Engineer: The target is a glyoxalase-like domain-containing protein from Actinomycetes.

Target sequence: MSEDQTRPVPADESRVRIGGVVIDANDLDLLTGFWSALLGRPVTRREPEWVSLGPDLALQLVPERRTVKNRIHLDLVADDLERASARAARLGASPVGPLHEDLWQVWQDPEGNEFCLCRS

Starting nanobody, numbered sequentially along the chain: QVQLAETGGGLVQPGGARTLSCAASESISRFLHMGWYRQAPGKPRELVAEITIRGNTNYGDSLKGRFTISRDNAANTVNLQMNNLAPEDTALYYCNAYRLDDDVLRDYWGQGTQVTVSS

Predicted structure:
């Protein structure tokens, strides 16, 4: 077995970790409703231009529309890909392209933000 | 408060057609999906059709092919075109809309419009 695979950060440096993901939204409540319903997560914090869905996911109101492919996206793992896909579709998402290798598919949320639904 | 108003019901002969319309008190672009359900006496309410904000449609299993749901953004309505109507389609038809309001996901329902297919 390998030994500890982590290495300490030098004492004189501030450590950085991923604190969460922020989804940009043009209609904050519309998109919050989609992500809340899809993930089964309640709103945990509300500000005029910000909504949190738990400690590591939030939505932020922005004026600019998506016009190009996202260069970062969420990979969501589903216990039952077929049921999750049906639910995502009924909530206002759309698939983009085929189901790859019977394992994962690209989707867009109601405002066109890309994410993947993946078999567990 | 969200209000949904159904119109277009009434008496129709077998084989006939009818279009139901649902007007919303707010922009239909503010709902994740809208749709039509129906309830015949003594039966549970069942999905007829729904359409999402992105235009994707979903139909009840026994109704696909005869009914078409659409969005009319200019009129701010969601419409159900019903063709080849039969007595088993007699029911109270309800408009439904779904979204987050006050940080809670909510379904909204209209009062319903009666469609009666004569025997």
């Amino acid at each position: 077995m390998s030994e500890d695979q982590t290495r300490p950060v030098p004492a004189d440096e501030s450590r950085v970790r991923i604190g969460g993901v922020v989804i940009d939204a043009n209609d904050l409540d519309l998109l919050t409703g989609f992500w809340s319903a899809l993930l089964g997560r309640p709103v945990t914090r509300r500000e005029p231009e910000w909504v949190s869905l738990g400690p590591d996911l939030a939505l932020q109101l922005v004026p600019e529309r998506r016009t190009v492919k996202n260069r970062i996206h969420l990979d969501l793992v589903a216990d039952d890909l077929e049921r999750a896909s049906a639910r995502a579709a009924r909530l206002g998402a759309s698939p983009v392209g085929p189901l790859h290798e019977d394992l994962w598919q690209v989707w867009q949320d109601p405002e066109g933000n890309e994410f993947c639904l993946c078999r567990s | 408060q969200v209000q949904l108003a159904e119109t277009g019901g009434g008496l129709v002969q077998p084989g006939g057609a009818r279009t139901l319309s649902c007007a919303a008190s707010e922009s239909i672009s503010r709902f994740l999906h809208m749709g039509w359900y129906r309830q015949a006496p003594g039966k549970p309410r069942e999905l007829v059709a729904e359409i999402t904000i992105r235009g994707n449609t979903n139909y009840g299993d026994s109704l696909k092919g005869r009914f078409t749901i659409s969005r009319d953004n200019a009129a701010n309505t969601v419409n159900l075109q019903m063709n080849n109507l039969a007595p088993e389609d007699t029911a109270l038809y309800y408009c439904n809309a779904y979204r987050l309001d006050d940080d809670v996901l909510r379904d909204y329902w209209g009062q319903g419009t009666q469609v009666t297919v004569s025997s």

Analyst: All structures and binding outcomes here are computed predictions, with no measurements behind them.

Engineer: The first candidate is p.Thr52Ser. In the binder's CDR2, Thr52 rests against the target's Arg90 and Gly92. What happens?

Analyst: It is predicted to bind better and becomes the template for further changes. Ser52 only grazes target residues Ala89 to Gly92. Binder His33 and Tyr98 now reach target Leu91, and binder Ile53 meets target Leu30, while binder Arg54 stops packing against target Ser94. Removing a methyl group may let the neighbouring side chains settle closer.

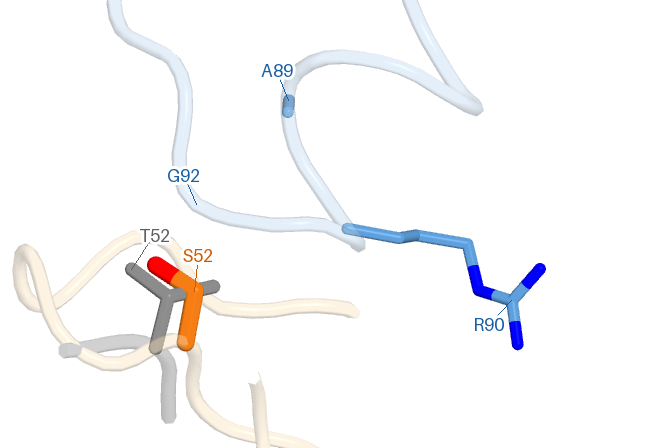
The p.Thr52Ser change beside target Ala89, Arg90 and Gly92, with the old side chain gray, the new one orange and target residues blue. The close-ups each come from a single predicted structure, whose polar contacts are dashed; the text follows the consensus of the predictions, so the two can differ.

Engineer: What about p.Asp103Glu in CDR3? Asp103 touches target Val43 and forms a salt bridge with Arg46, but lies near the like-charged Asp29.

Analyst: Computed binding goes down. Glu103 keeps the salt bridge and the Val43 contact but no longer packs against Arg46, and binder His33 shifts from target Leu91 to Arg90. The charge is the same, so the extra length probably fits less well.

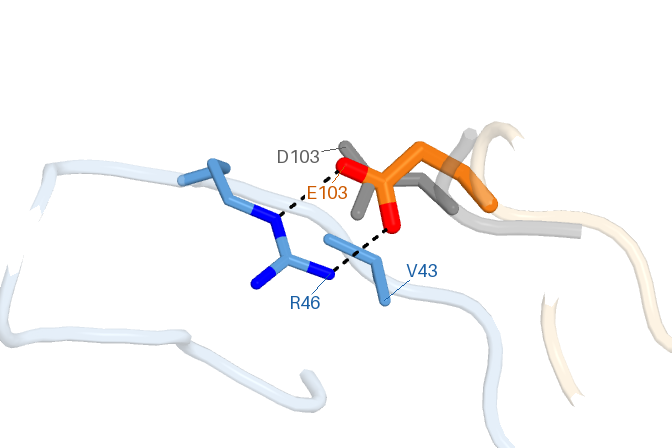
The p.Asp103Glu change beside target Val43 and Arg46.

Engineer: Next is p.Arg30Lys + p.Tyr98Phe + p.Arg106Lys. Arg30 in CDR1 pairs with target Asp27. In CDR3, Tyr98 lies against target Leu91, and Arg106 has no lasting contact.

Analyst: This ranks better, and all three changes enter the template. Lys30 keeps the salt bridge, Phe98 touches target Ala37 as well as Leu91, and Lys106 stays unengaged. Binder Arg54 loses its hydrogen bond to target Ser94. Phenylalanine may suit that nonpolar patch, but no single change can take the credit.

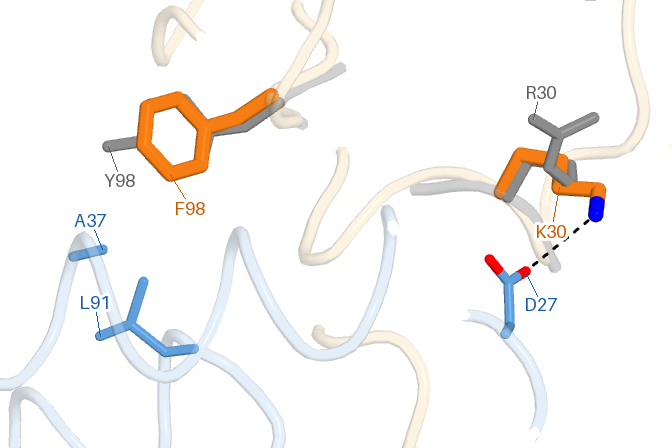
The p.Arg30Lys and p.Tyr98Phe changes with target Asp27, Ala37 and Leu91.

Engineer: How does p.Arg54Leu fare? This CDR2 arginine lies against target Gly92 and Pro110 and hydrogen-bonds to the backbone of Asp109 and Pro110.

Analyst: It is predicted to bind far worse. Leucine keeps the packing but cannot make those hydrogen bonds. A bulky nonpolar group may cover polar backbone atoms without replacing the water it displaces.

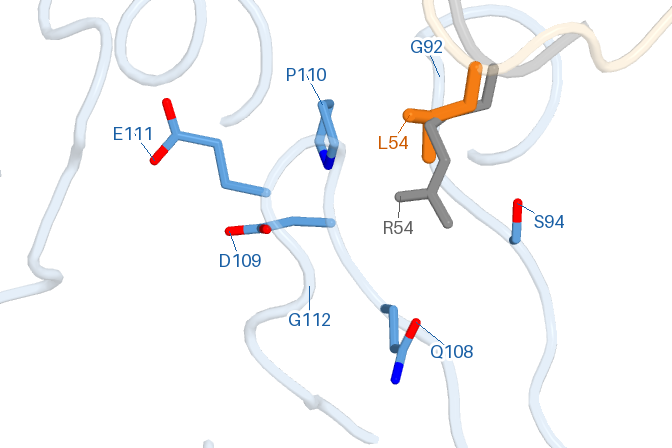
The p.Arg54Leu change near target Gly92, Asp109 and Pro110.

Engineer: And p.Asp103Phe, replacing the acid that sits against target Val43 and pairs with Arg46?

Analyst: Computed binding drops sharply. The ring touches both residues, but the salt bridge is gone. Packing apparently cannot substitute for the charge pair, even with the repulsion from target Asp29 removed.

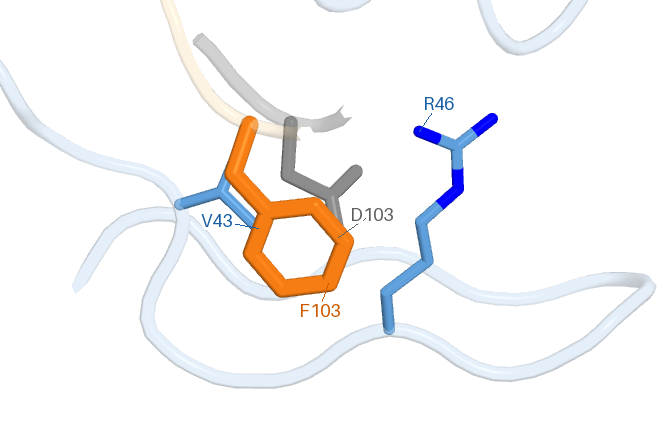
The p.Asp103Phe change beside target Val43 and Arg46.

Engineer: In CDR1, Leu32 nestles against Leu30, Gly33 and Phe34 of a target helix. What does p.Leu32Tyr do?

Analyst: It is predicted to be very damaging. Tyr32 hydrogen-bonds to the backbone of target Leu30 and Phe34 and touches Leu30 and Leu91. Contacts shift elsewhere, and the salt bridge from binder Glu50 to target Arg90 disappears. The larger ring probably forces a rearrangement that costs more than the new bonds return.

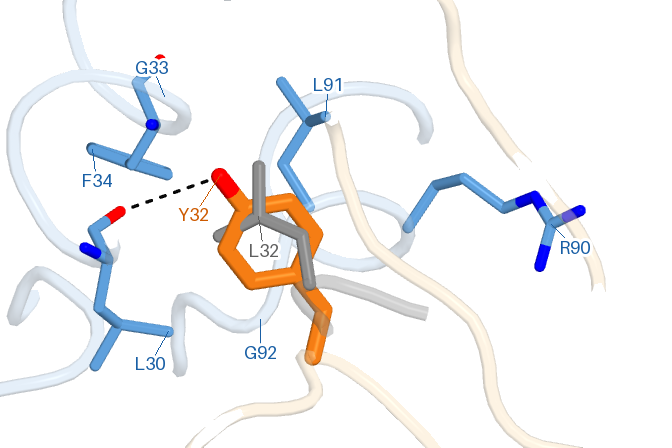
The p.Leu32Tyr change among target Leu30, Phe34, Arg90 and Leu91.

Engineer: Consider p.Ile53Lys + p.Arg54Ser + p.Asn56Asp in CDR2. Ile53 touches target Leu30, Arg54 engages target Gly92, Asp109 and Pro110, and Asn56 hydrogen-bonds to the target backbone at Ala89 and Ala93.

Analyst: That candidate ranks far worse. It has no reliable modelled placement, so contacts cannot explain the result. New charges beside a nonpolar side chain and backbone groups might be costly, but the effects cannot be separated.

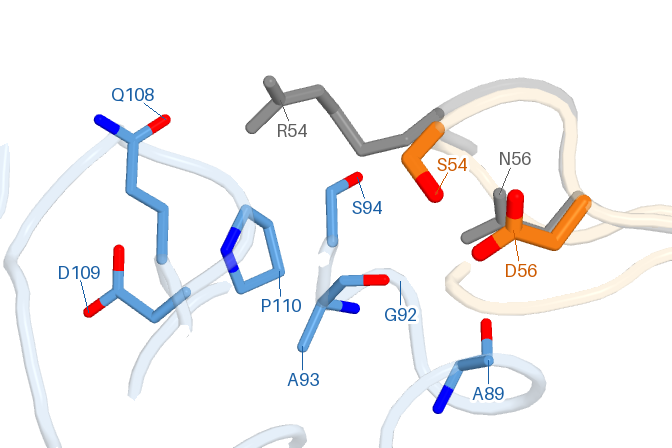
The p.Arg54Ser and p.Asn56Asp changes overlaid on the template's pose, near target Ala89, Ala93 and Pro110.

Engineer: Leu100 in CDR3 covers target Thr32, Gly33 and Val43. What comes of p.Leu100Pro?

Analyst: Computed binding falls steeply, and the bound arrangement becomes uncertain. Proline lacks leucine's reach and restricts the backbone, either of which could disturb the loop's fit.

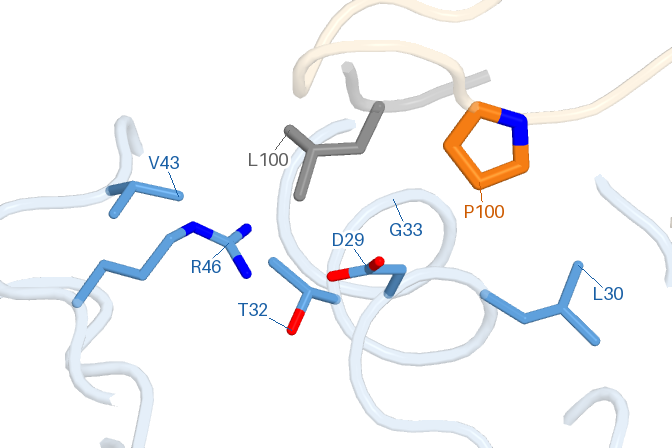
The p.Leu100Pro change near target Thr32, Gly33 and Val43.

Engineer: And p.Leu100Ile, at the same leucine over the same patch?

Analyst: It too is predicted to bind far worse, with no dependable pose to inspect. Isoleucine matches leucine in size and oiliness but branches closer to the backbone, which suggests that shape matters here.

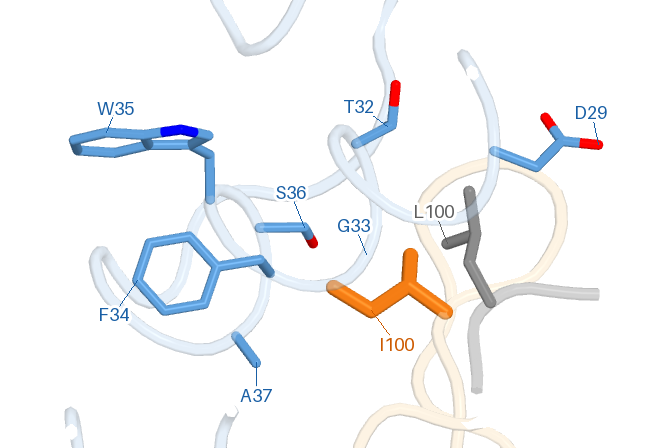
The p.Leu100Ile change overlaid on the template's pose, near target Thr32, Gly33 and Ser36.

Engineer: What about p.Arg54Ser alone? Again, the arginine touches target Gly92 and Pro110 and bonds to the backbone of Asp109 and Pro110.

Analyst: Computed binding goes up, and Ser54 joins the template. It sits against target Gly92 and hydrogen-bonds to its backbone, while binder Ile53 loses contact with target Leu30. A small polar residue seems to suit this spot. The earlier triple's loss therefore probably involves its other changes, alone or in combination.

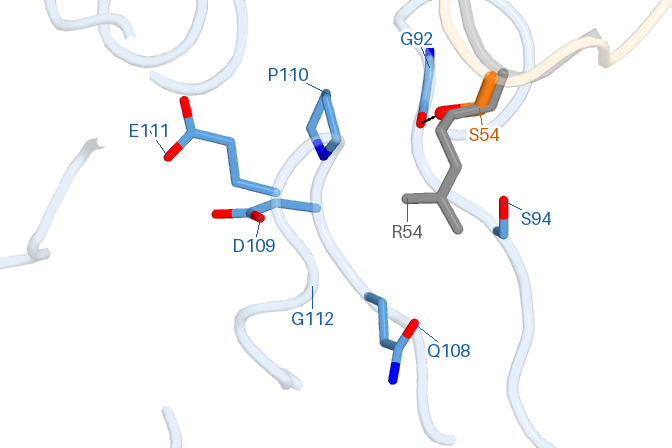
The p.Arg54Ser change near target Gly92, Asp109 and Pro110.

Engineer: Then p.Leu100Gly, removing the side chain that spans target Thr32, Gly33 and Val43?

Analyst: It ranks far worse. Gly100 only brushes Gly33, although binder Ile53 regains target Leu30. Lost nonpolar contact and a looser loop are both plausible causes.

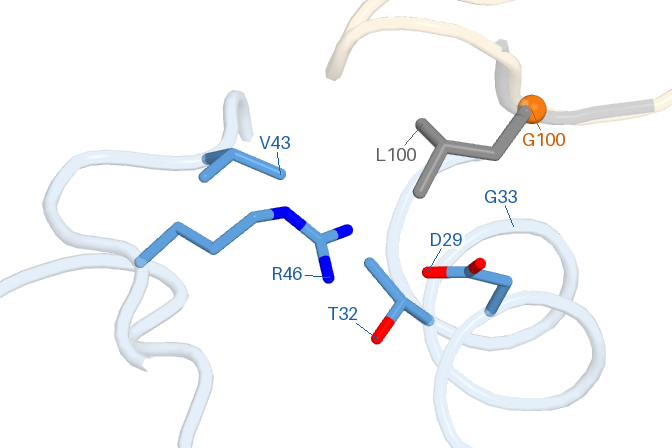
The p.Leu100Gly change near target Thr32, Gly33 and Val43.

Engineer: Next is p.Ser52Thr + p.Phe98Leu + p.Leu105Asn. Ser52 skims target Ala89 to Gly92, Phe98 leans on target Leu91, and Leu105 in CDR3 covers target Gly33 and Ala37.

Analyst: This is predicted to bind worse. Thr52 presses against target Arg90 and Gly92, Leu98 hardly reaches Leu91, and Asn105 bonds to the Gly33 backbone but leaves Ala37. Binder Glu50, Asn56 and Leu100 lose packing against target Arg90, Ala89 and Val43, respectively. Restoring threonine reverses an earlier gain and may contribute, as may the smaller residue at 98.

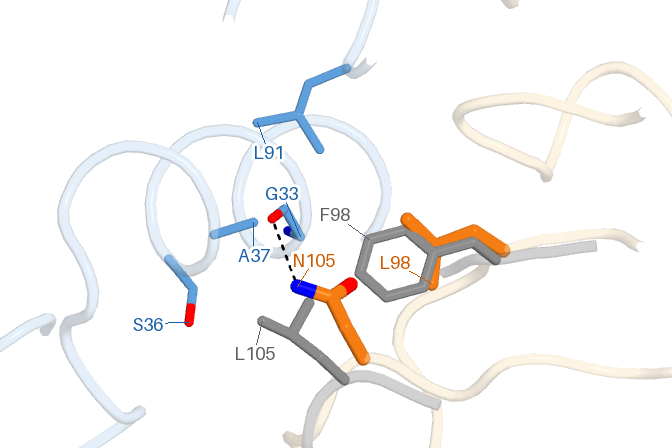
The p.Phe98Leu and p.Leu105Asn changes with target Gly33, Ala37 and Leu91.

Engineer: How about p.Ser29Glu + p.Leu32Glu + p.Leu100Tyr? Ser29 in CDR1 grazes target Leu30, and the two leucines flank target Gly33.

Analyst: The combination is predicted to be very damaging and yields no trustworthy pose. Burying a charge at 32 or crowding position 100 could each be responsible.

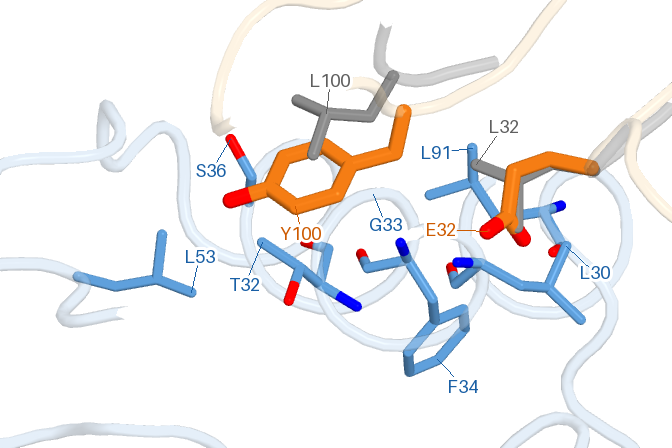
The p.Leu32Glu and p.Leu100Tyr changes overlaid on the template's pose, near target Leu30, Gly33 and Phe34.

Engineer: What does p.Leu32Phe do, where leucine meets target Leu30, Gly33 and Phe34?

Analyst: Computed binding goes down sharply, and the binder's position is unresolved. Together with the tyrosine result, this suggests that an aromatic ring fits poorly here, with or without a hydroxyl.

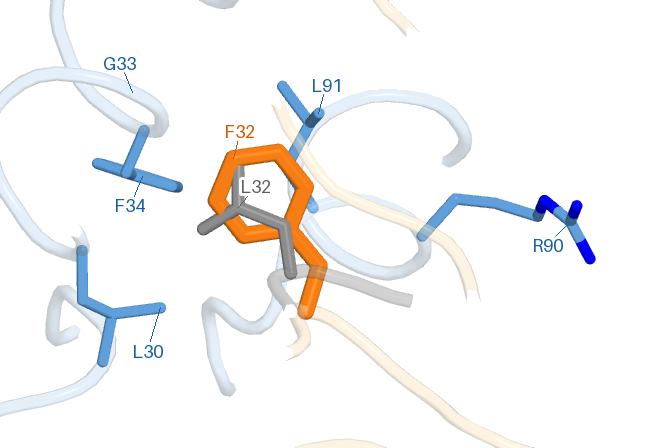
The p.Leu32Phe change among target Leu30, Gly33 and Phe34.

Engineer: Gly55 in CDR2 has no persistent target contact. What about p.Gly55Asp?

Analyst: It is predicted to be tolerated, with no clear gain, so the template keeps glycine. Asp55 also stays clear of the target, which probably explains why its charge matters little.

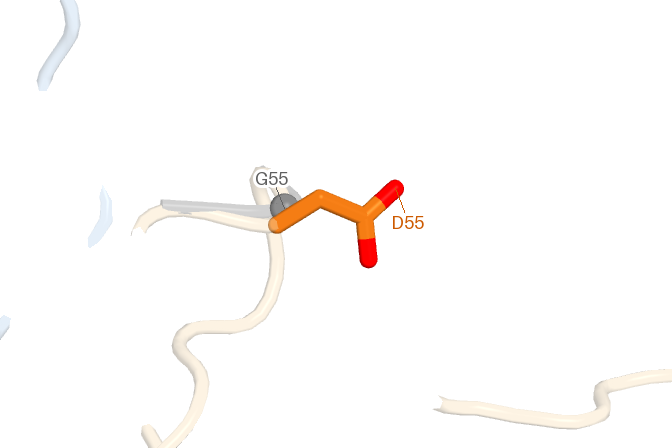
The p.Gly55Asp change, with no target residue close enough to draw.

Engineer: And p.Asn56Phe? Asn56 touches target Ala89 and hydrogen-bonds to the backbone there and at Ala93.

Analyst: It ranks about the same and is not kept. Phe56 lies against target Ala89 and Arg90, and binder Ile53 regains target Leu30. The added packing may offset the lost hydrogen bonds.

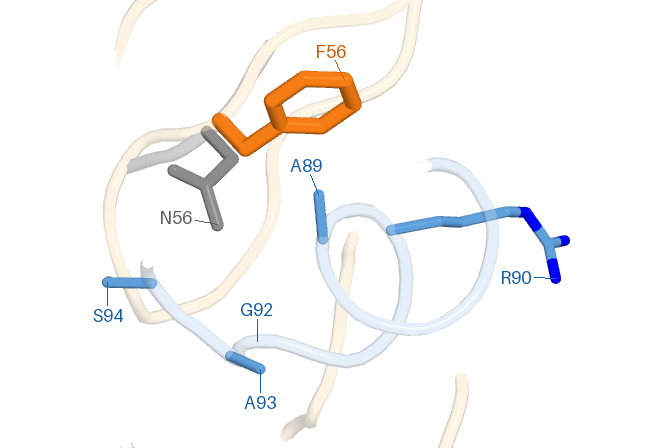
The p.Asn56Phe change beside target Ala89, Arg90 and Ala93.

Engineer: What comes of p.Leu105His, where leucine covers target Gly33 and Ala37?

Analyst: Computed binding holds about level, and the template stays. His105 keeps both contacts, adds target Ser36 and bonds to the Gly33 backbone. Target Leu91 trades binder Phe98 for Leu32, and binder Leu100 loses target Val43, so gains and losses may cancel.

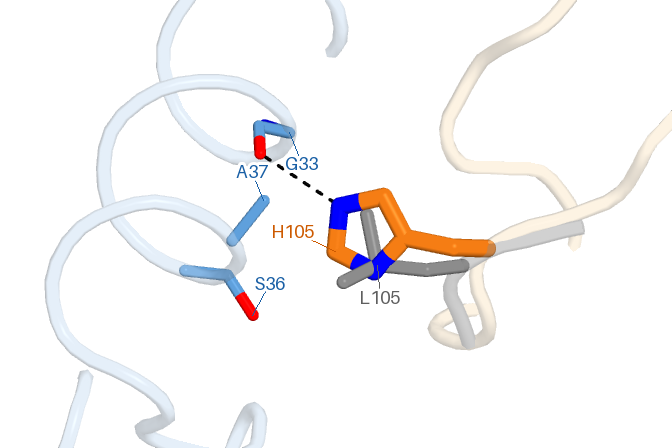
The p.Leu105His change beside target Gly33, Ser36 and Ala37.

Engineer: Consider p.Ser29Asn + p.Ser54Gly + p.Leu105Asn. Ser29 grazes target Leu30, Ser54 bonds to target Gly92, and Leu105 rests on target Gly33 and Ala37.

Analyst: The set is predicted to be tolerated, ranking about level, and is not carried forward. Asn29 still grazes Leu30, Gly54 brushes target Gly92 and Ser94, and Asn105 bonds to the Gly33 backbone. Among other shifts, binder Asn56 loses its backbone bonds while Ser52 gains one to target Ala89. These positions appear adaptable, though the changes could be compensating for one another.

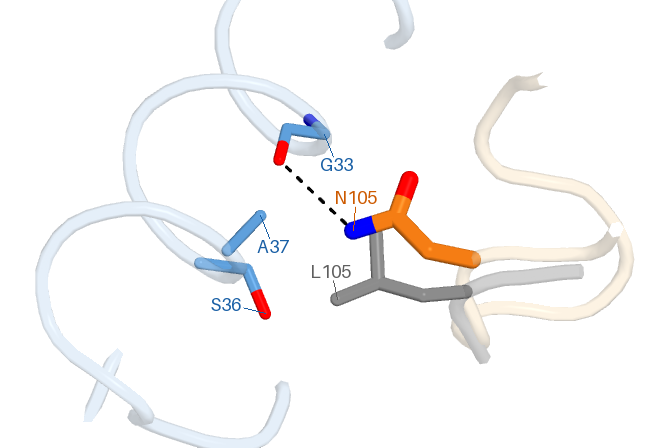
The p.Leu105Asn change beside target Gly33, Ser36 and Ala37.

Engineer: How does p.Leu32Glu + p.Ser52Asp + p.Asp103Gln fare? Leu32 meets target Leu30, Gly33 and Phe34, Ser52 skims target Ala89 to Gly92, and Asp103 pairs with target Arg46.

Analyst: It ranks far worse, and no convincing complex emerges. It puts acids at two apparently tight sites and removes the charge that pairs with Arg46, any of which might explain the loss.

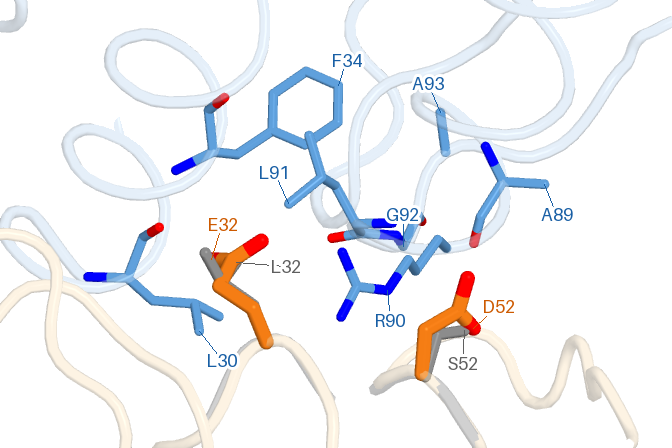
The p.Leu32Glu and p.Ser52Asp changes overlaid on the template's pose, near target Leu30, Phe34 and Arg90.

Engineer: Which design is best overall?

Analyst: The template carrying p.Arg30Lys + p.Thr52Ser + p.Arg54Ser + p.Tyr98Phe + p.Arg106Lys. It is predicted to bind far better than the starting nanobody, and its interface is modelled with confidence.

Final sequence: QVQLAETGGGLVQPGGARTLSCAASESISKFLHMGWYRQAPGKPRELVAEISISGNTNYGDSLKGRFTISRDNAANTVNLQMNNLAPEDTALYYCNAFRLDDDVLKDYWGQGTQVTVSS

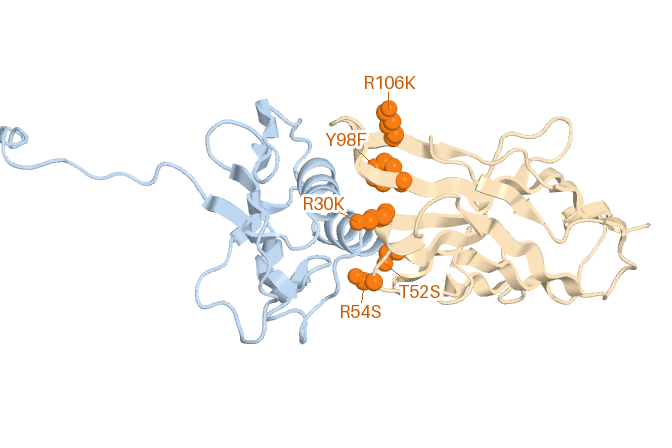
The final complex, with the target pale blue, the binder pale orange and side chains that differ from the start as orange spheres.

Engineer: So what does this target want from a binder?

Analyst: The predictions favor leucines at binder positions 32 and 100, fitted against the target helix around Gly33, with Phe98 nearby on target Leu91. Around them, binder Lys30, Glu50 and Asp103 form salt bridges with target Asp27, Arg90 and Arg46, respectively. Near target Gly92, they favor small polar side chains: serines at binder positions 52 and 54 each improve computed binding as single changes.

Binder positions 55, 56 and 105 appear more permissive, accepting aspartate, phenylalanine and histidine, respectively, without clear gain. The predictions argue against aromatic rings at 32, a bulky nonpolar residue at 54, lengthening or removing the acid at 103, and replacing Leu100, even with isoleucine.